Engineer: Which surface does this minibinder cover? Its target is an acyl-ACP thioesterase N-terminal hotdog domain-containing protein from Acidobacteriota.

Target sequence: MKFSHSFRVSAEDIDTQGHVNNVAYVRWIQDVAVAHWFSATTETTREKYVWMVTRHEIDYKKQAFETEEIIVKTWVGEPTRISWERFTEIRRGEDLLVKARSVWCLIDRETLKPTRISKEMKELF

Starting binder, 64 residues: SERERRQRAFDVPEYGYTVEAEDGEDPEELAFLFLEFLKERGKSPPSREAFEAFLEFLERRRRQ

Predicted complex (target, then binder):
Amino acid sequence: MKFSHSFRVSAEDIDTQGHVNNVAYVRWIQDVAVAHWFSATTETTREKYVWMVTRHEIDYKKQAFETEEIIVKTWVGEPTRISWERFTEIRRGEDLLVKARSVWCLIDRETLKPTRISKEMKELF
Amino acid sequence: SERERRQRAFDVPEYGYTVEAEDGEDPEELAFLFLEFLKERGKSPPSREAFEAFLEFLERRRRQ
């Protein structure tokens, strides 16, 4: 199931060259993933687990500028035993600005160990 | 142009923690080092204090 957020680029995300800072794109990728997790889970579930990101593969295709309307779409790919692939696209209208693949690891808060991605967990997304 | 990869850091987005890897370091290995560090401190969930202590530990390790 794809999940999306829309917002307007703020001045805080603009670098000295006049366009969106690449670090801001990483933050947007992570924010939408966290929002997707929150949208699909209960507080009880979230109290058991925390996510870590160990890899971002980001393709910066076009620049974005202050005040532009941005849509960030995200969806999950195939999990491995302890990791879960996530894809994100950042767009301005029909223009693809950024395409990303990220690797997330689910950590059990009590044991501080990676947790196997269960069938029930896969079905949440 | 060239595809940029940000595999040079691990992040814990819920808490806003980011640890950048230096040359020769693997972000995944650093992430698991952080988990082991937390286990040695009583198996508490991540805290700001524990994260800051980890950064000091990592800085010392990097200097030898």
């Amino acid at each position: 199931m794809k999940f999306s957020h829309s917002f307007r680029v703020s001045a805080e995300d603009i670098d000295t060259q006049g366009h969106v800072n690449n670090v801001a794109y990483v933050r947007w990728i992570q924010d939408v993933a966290v929002a997707h997790w929150f949208s699909a889970t209960t507080e009880t579930t979230r109290e058991k687990y925390v996510w870590m990101v160990t890899r971002h593969e980001i393709d910066y295709k076009k620049q974005a500028f202050e005040t532009e309307e941005i849509i960030v779409k995200t969806w999950v790919g195939e999990p491995t035993r302890i990791s879960w692939e996530r894809f994100t696209e950042i767009r301005r209208g029909e223009d693809l600005l950024v395409k990303a693949r990220s690797v997330w690891c689910l950590i059990d808060r009590e044991t501080l160990k990676p947790t196997r991605i269960s069938k029930e967990m896969k079905e949440l997304f | 142009s060239e595809r940029e990869r940000r595999q040079r850091a691990f992040d814990v987005p819920e808490y806003g923690y980011t640890v950048e890897a230096e040359d020769g370091e693997d972000p995944e290995e650093l992430a698991f080092l952080f988990l082991e560090f937390l286990k040695e401190r009583g198996k508490s969930p991540p805290s700001r204090e524990a994260f800051e202590a980890f950064l000091e530990f990592l800085e010392r390790r990097r200097r030898q």

Analyst: It covers the edge of a beta sheet, along with parts of a neighboring helix and loop. The binder pairs with that edge through backbone hydrogen bonds and rests its first helix on nearby side chains. All structures and binding effects here are computed, not measured.

Engineer: With the start as the baseline, the first step is E14→D, in a binder loop. E14 forms a salt bridge with the target's R109. What happens?

Analyst: The substitution is predicted to diminish binding, and the variant has no reliable pose. Aspartate keeps the charge but is one carbon shorter, so it may reach the arginine less easily.

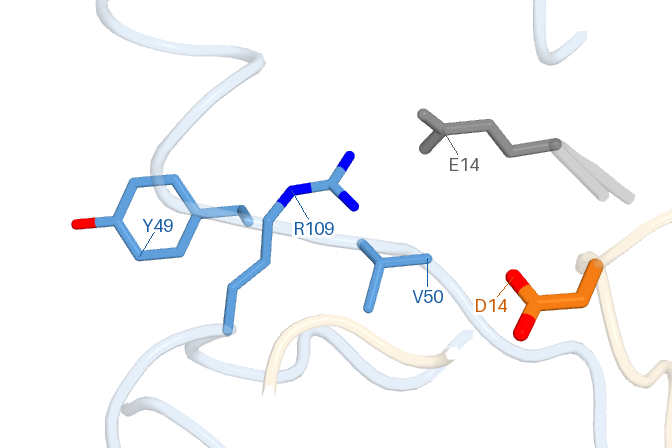
E14→D laid onto the earlier design's pose, with the old side chain in gray, the new one in orange and target residues Y49, V50 and R109 in blue. Here and below, any dashes link polar atoms that lie close in one sampled model; the discussion ignores those that don't recur across predictions.

Engineer: What about P13→Q? This loop proline sits against the target's Q30, V53 and W104.

Analyst: It underperforms in silico, and its contacts are uncertain. Proline's compact ring probably fits that largely nonpolar spot while holding the loop in shape, which a flexible, polar glutamine would do less well.

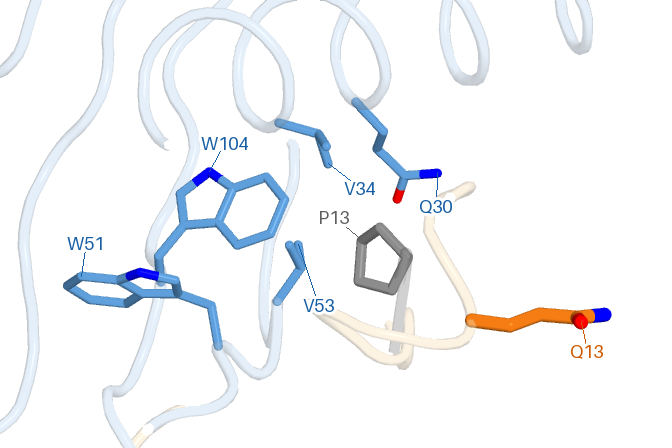
P13→Q with target residues Q30, V34, W51, V53 and W104.

Engineer: Next is D11→E, in the binder's second strand. D11 touches the target's Q30 and V53 and shares a backbone hydrogen bond with V53.

Analyst: This is computed to be favorable and becomes the baseline. E11 keeps those contacts and adds a hydrogen bond to Q30. That bond may contribute, or the longer side chain may simply hold its charge farther from the paired strands.

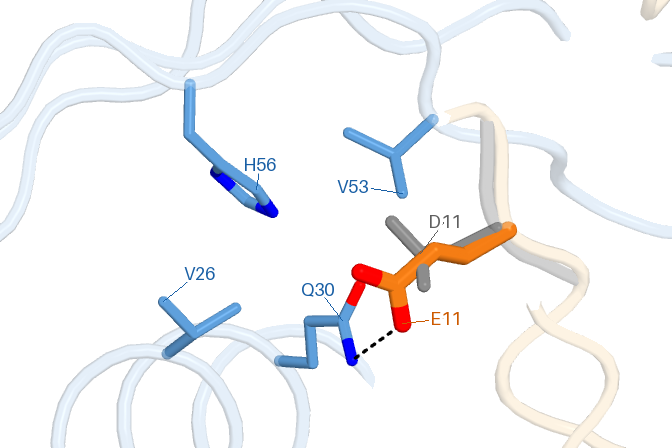
D11→E with target residues V26, Q30, V53 and H56.

Engineer: In the binder's first helix, E28 rests on the target's T54. How does E28→K fare?

Analyst: It is expected to reduce affinity sharply. No dependable pose emerges, and a contact with uncharged threonine does not explain why reversing the charge would cost so much.

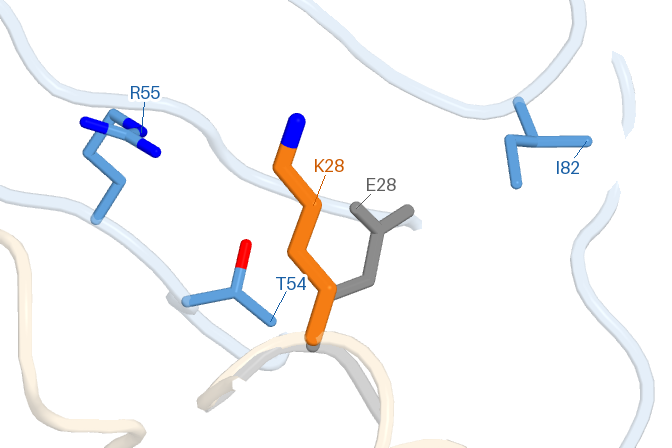
E28→K laid onto the earlier pose, with target residues T54, R55 and I82.

Engineer: And E11→Y? The glutamate hydrogen-bonds to the target's Q30 and pairs with the backbone of V53, touching both.

Analyst: Tyrosine underperforms badly in silico, so E11 stays. The binder cannot be placed with confidence; perhaps the large ring crowds the space between the target's helix and sheet edge.

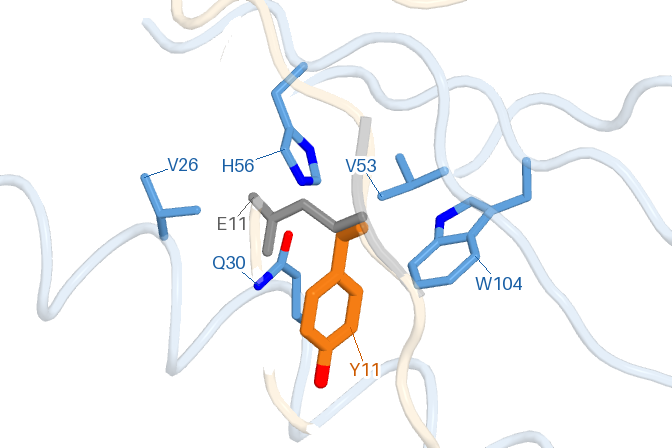
E11→Y with target residues V26, Q30, V53, H56 and W104.

Engineer: What does E28→D do to the helix position that meets the target's T54?

Analyst: It is computed to be strongly unfavorable, with no trustworthy pose. Keeping the negative charge is evidently not enough. Aspartate is shorter and a poorer helix former, so the position may need glutamate's shape and charge together.

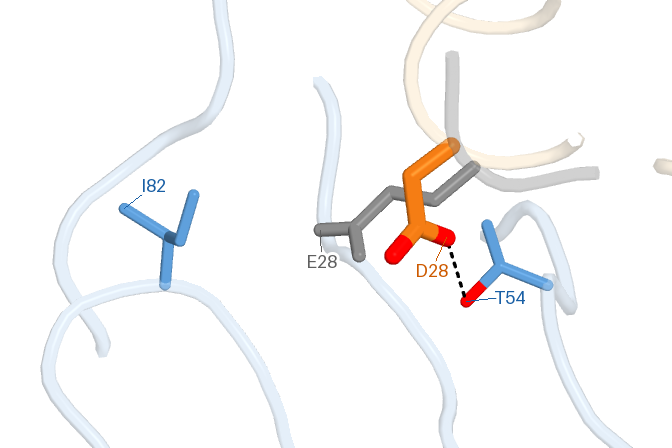
E28→D with target residues T54 and I82.

Engineer: The next step is F10→R, in the second strand, where the phenylalanine lies against the target's T54.

Analyst: That is predicted to diminish binding greatly. The new contacts are unresolved, but a flat, nonpolar ring plausibly covers the sheet better than a flexible, charged side chain.

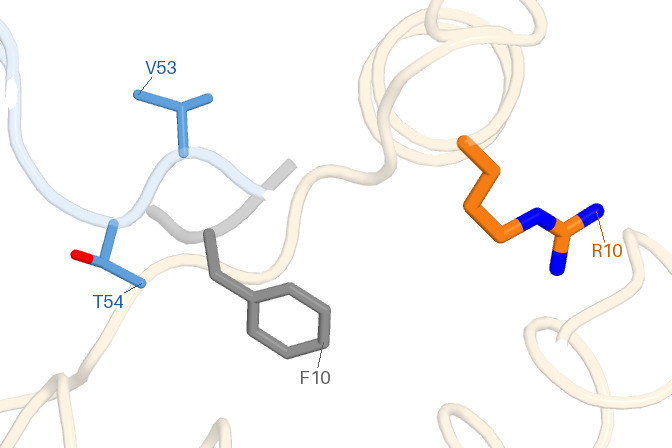
F10→R laid onto the earlier pose, with target residues V53 and T54.

Engineer: The binder's loop residue Q7 touches the target's V26 and H56 and bonds to H56 backbone to backbone. What about Q7→T?

Analyst: It is expected to hurt a great deal, and no clear pose remains. Threonine is short and branches near the backbone, so it may both fall short of V26 and disturb the pairing.

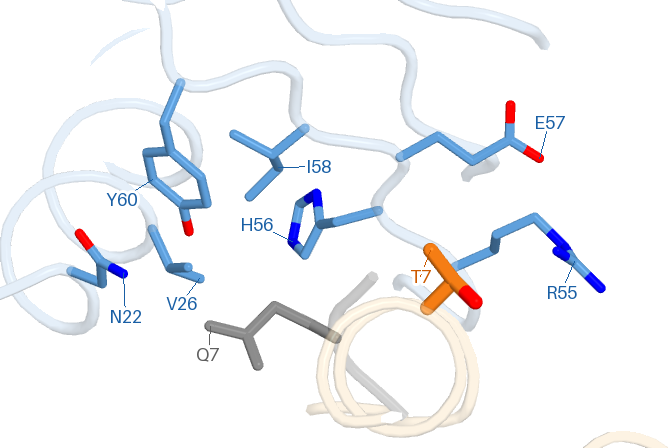
Q7→T laid onto the earlier pose, with target residues including N22, V26 and H56.

Engineer: How about P27→S, in the first helix? The proline only grazes the target's T54.

Analyst: The variant underperforms by a wide margin in silico and has no settled pose. So faint a contact cannot explain that. Proline may instead help shape the start of the binder's own helix.

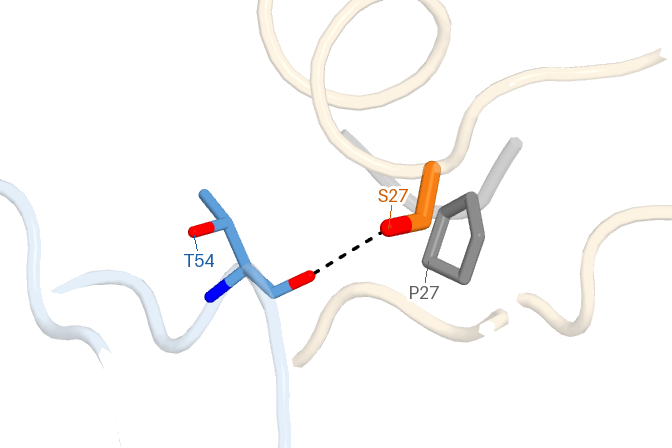
P27→S with target residue T54.

Engineer: Then comes Y15→G. This loop tyrosine leans on the target's V50 and hydrogen-bonds to its R109.

Analyst: Glycine is expected to reduce affinity severely. The pose is uncertain, but removing the side chain presumably sacrifices both contacts and loosens the loop.

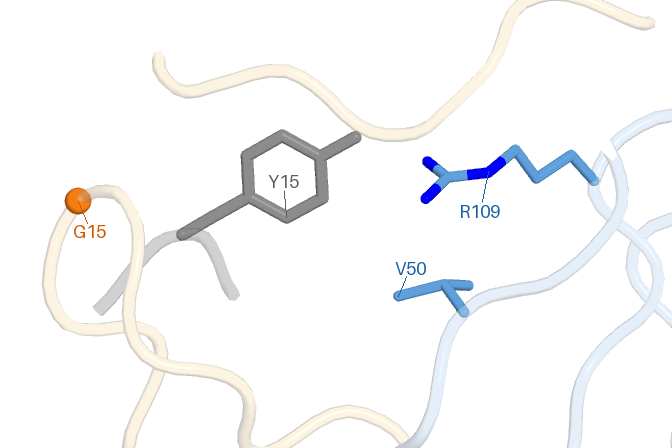
Y15→G laid onto the earlier pose, with target residues V50 and R109.

Engineer: At the binder's N-terminus, S1 touches the target's K61. What follows from S1→D?

Analyst: Predicted binding is about the same, and the baseline stands. D1 makes no lasting target contact, while the binder's K43 gains one with the target's L112. A chain end is probably too mobile to profit from an opposite charge nearby.

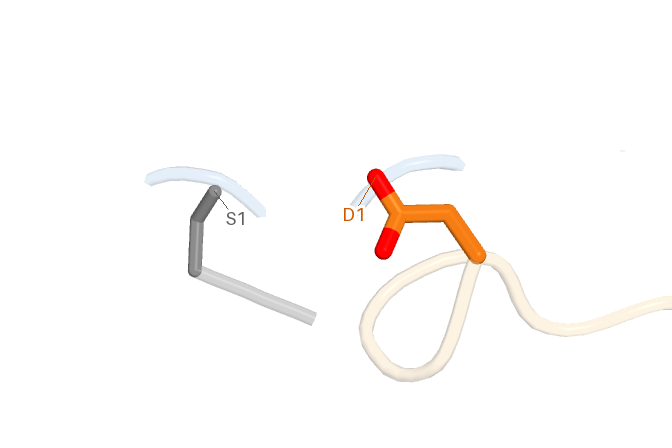
S1→D with the old binder laid onto the new pose and no target residue close enough to draw.

Engineer: And R6→N, in the first strand? R6 lies against the target's E57, close to the like charge of its R55.

Analyst: The substitution is computed to be neutral and is not kept. N6 only brushes the target's R55, H56 and E57, and the binder's R5 loses its backbone bond to the target's I58 and its contact with Y60. Relief from repulsion may offset those losses.

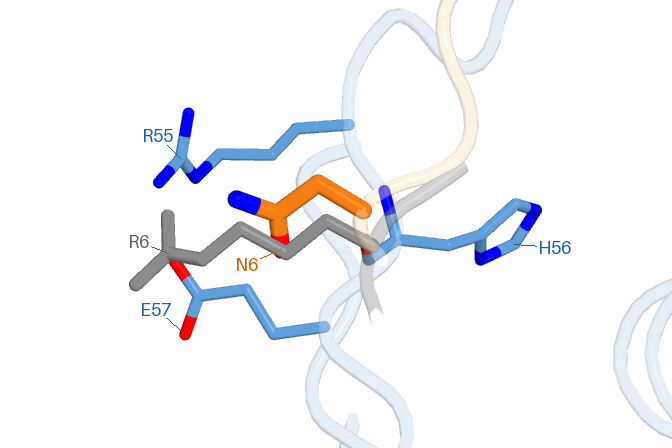
R6→N with target residues R55, H56 and E57.

Engineer: P13→Q now appears on the baseline carrying E11. The proline still meets the target's Q30, V53 and W104.

Analyst: Here it is predicted to diminish binding steeply, again without a reliable pose. A loss in both backgrounds supports the idea that this spot suits a rigid, compact ring.

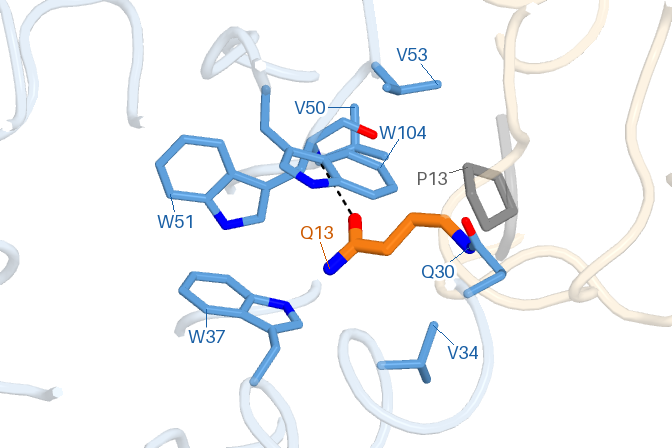
P13→Q with target residues including Q30, W37, V53 and W104.

Engineer: What of F10→Y, which adds a hydroxyl to the ring resting on the target's T54?

Analyst: It is computed to be highly unfavorable, and the binder's placement is unclear. Arginine and tyrosine both bring polar groups, which may be costly to bury here, whether against the target or within the binder.

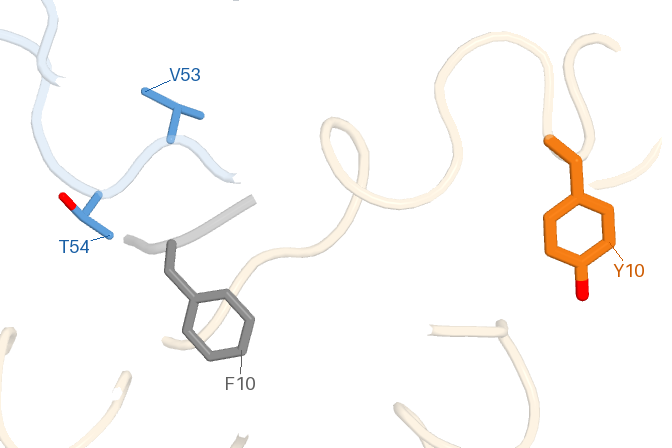
F10→Y laid onto the earlier pose, with target residues V53 and T54.

Engineer: Next is E11→S. E11 touches the target's Q30 and V53, with a hydrogen bond to the first and a backbone bond to the second.

Analyst: This is predicted to boost binding greatly, and S11 enters the baseline. Of those contacts, only the backbone bond to V53 remains, while the binder's E14 gains contact with the target's F38. A small, uncharged side chain may let the strand and following loop settle better than aspartate, glutamate or tyrosine allows. The bond to Q30 appears dispensable.

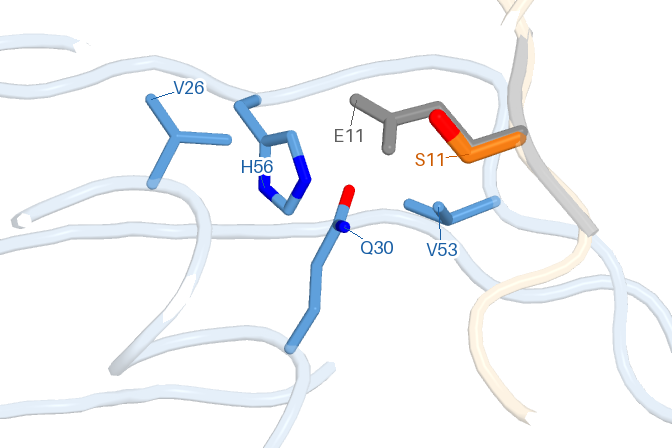
E11→S with target residues V26, Q30, V53 and H56.

Engineer: In the binder's first helix, K39 lies on the target's L112. How does K39→R compare?

Analyst: It performs about level with the baseline in silico, so lysine stays. R39 hydrogen-bonds to the backbone of the target's L112 and touches L112 and K113, and the binder's A31 gains contact with the target's M52. The new bond may do little more than replace one with water.

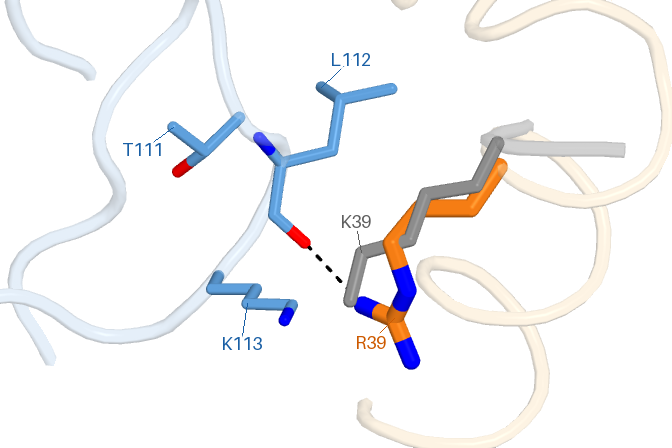
K39→R with target residues T111, L112 and K113.

Engineer: And P45→I? This loop proline has only a glancing contact with the target's R109.

Analyst: Isoleucine is expected to enhance affinity and is carried forward. I45 settles against the target's L112, and the binder's Y15 gains packing against R109. The branched, nonpolar side chain probably extends the hydrophobic cover around that leucine.

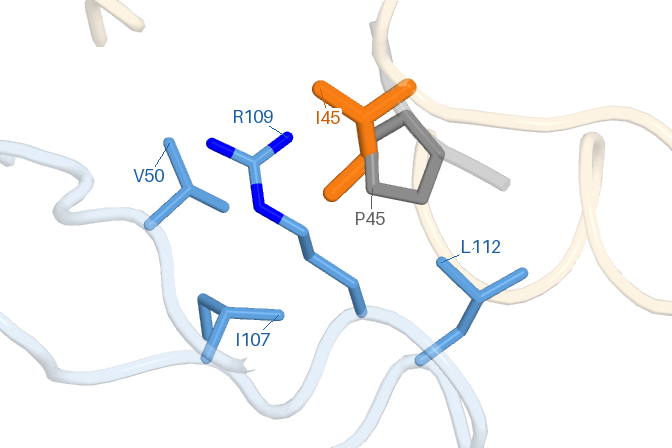
P45→I with target residues V50, I107, R109 and L112.

Engineer: What about E2→S, in the N-terminal loop, where E2 scarcely reaches the target's D59?

Analyst: Expected affinity is essentially unchanged, so E2 remains. S2 hydrogen-bonds to D59 and touches the target's K61, but the binder's L38 loses contact with the target's L112. These changes may cancel, or contacts near the chain end may count for little.

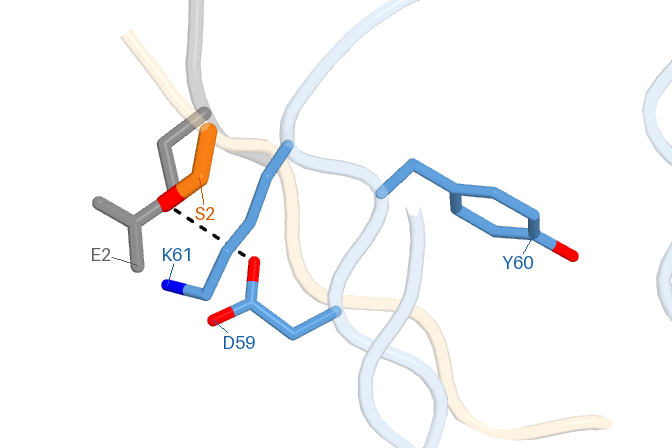
E2→S with target residues D59, Y60 and K61.

Engineer: How does K39→N fare? In this baseline, K39 rests on the target's L112, near the like charge of its K113.

Analyst: It is expected neither to help nor to hurt, and is not adopted. N39 just skims the target's T111 and L112, while the binder's A31 gains contact with the target's M52. With lysine, arginine and asparagine faring alike, the position seems tolerant.

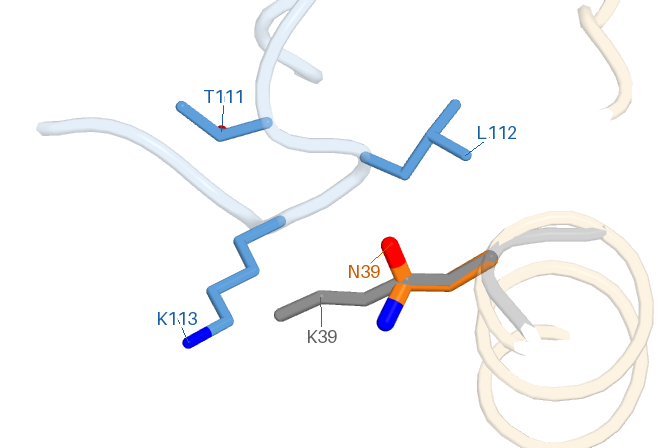
K39→N with target residues T111, L112 and K113.

Engineer: Which design ranks highest overall?

Analyst: The one carrying D11→S, reached by way of glutamate, and P45→I. It far outperforms the start in silico, and its interface is predicted with confidence.

Final sequence: SERERRQRAFSVPEYGYTVEAEDGEDPEELAFLFLEFLKERGKSIPSREAFEAFLEFLERRRRQ

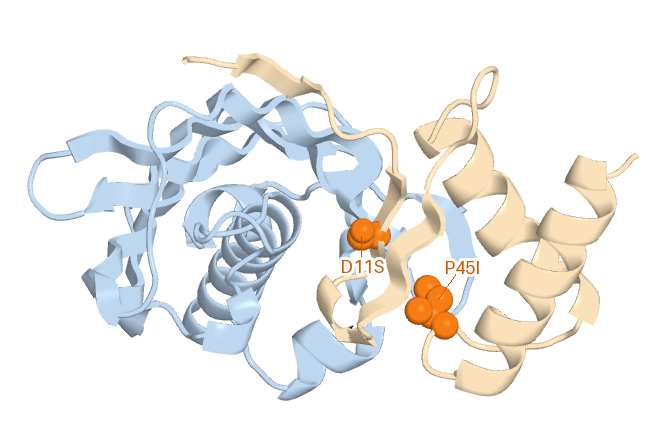
The whole final complex, with the target in pale blue, the binder in pale orange and the side chains that differ from the start as orange spheres.

Engineer: So what does this target want from a binder?

Analyst: The predictions favor backbone pairing along the sheet edge, from the binder's R5, Q7 and S11 to the target's I58, H56 and V53. Along that stretch of the binder they prefer glutamine at 7, a nonpolar phenylalanine at 10 and a small, neutral serine at 11. In the following loop, they favor P13 against the target's Q30, V53 and W104, with the long acidic E14 and aromatic Y15 engaging its R109.

The target's M52, I107, L112 and P114 form a hydrophobic patch, covered in the model by binder residues including V12, F32, L35, L38 and I45. Of these five, only position 45 is varied, and there isoleucine is favored over proline.

The predictions argue against bulk or negative charge at binder position 11, polar groups at 10, shorter side chains at 7, 14 and 15, and replacing P13, P27 or E28, even though the last two have little contact with the target. Positions 1, 2, 6 and 39 tolerate the substitutions tried, and an extra hydrogen bond at 2 or 39 brings no predicted gain in affinity.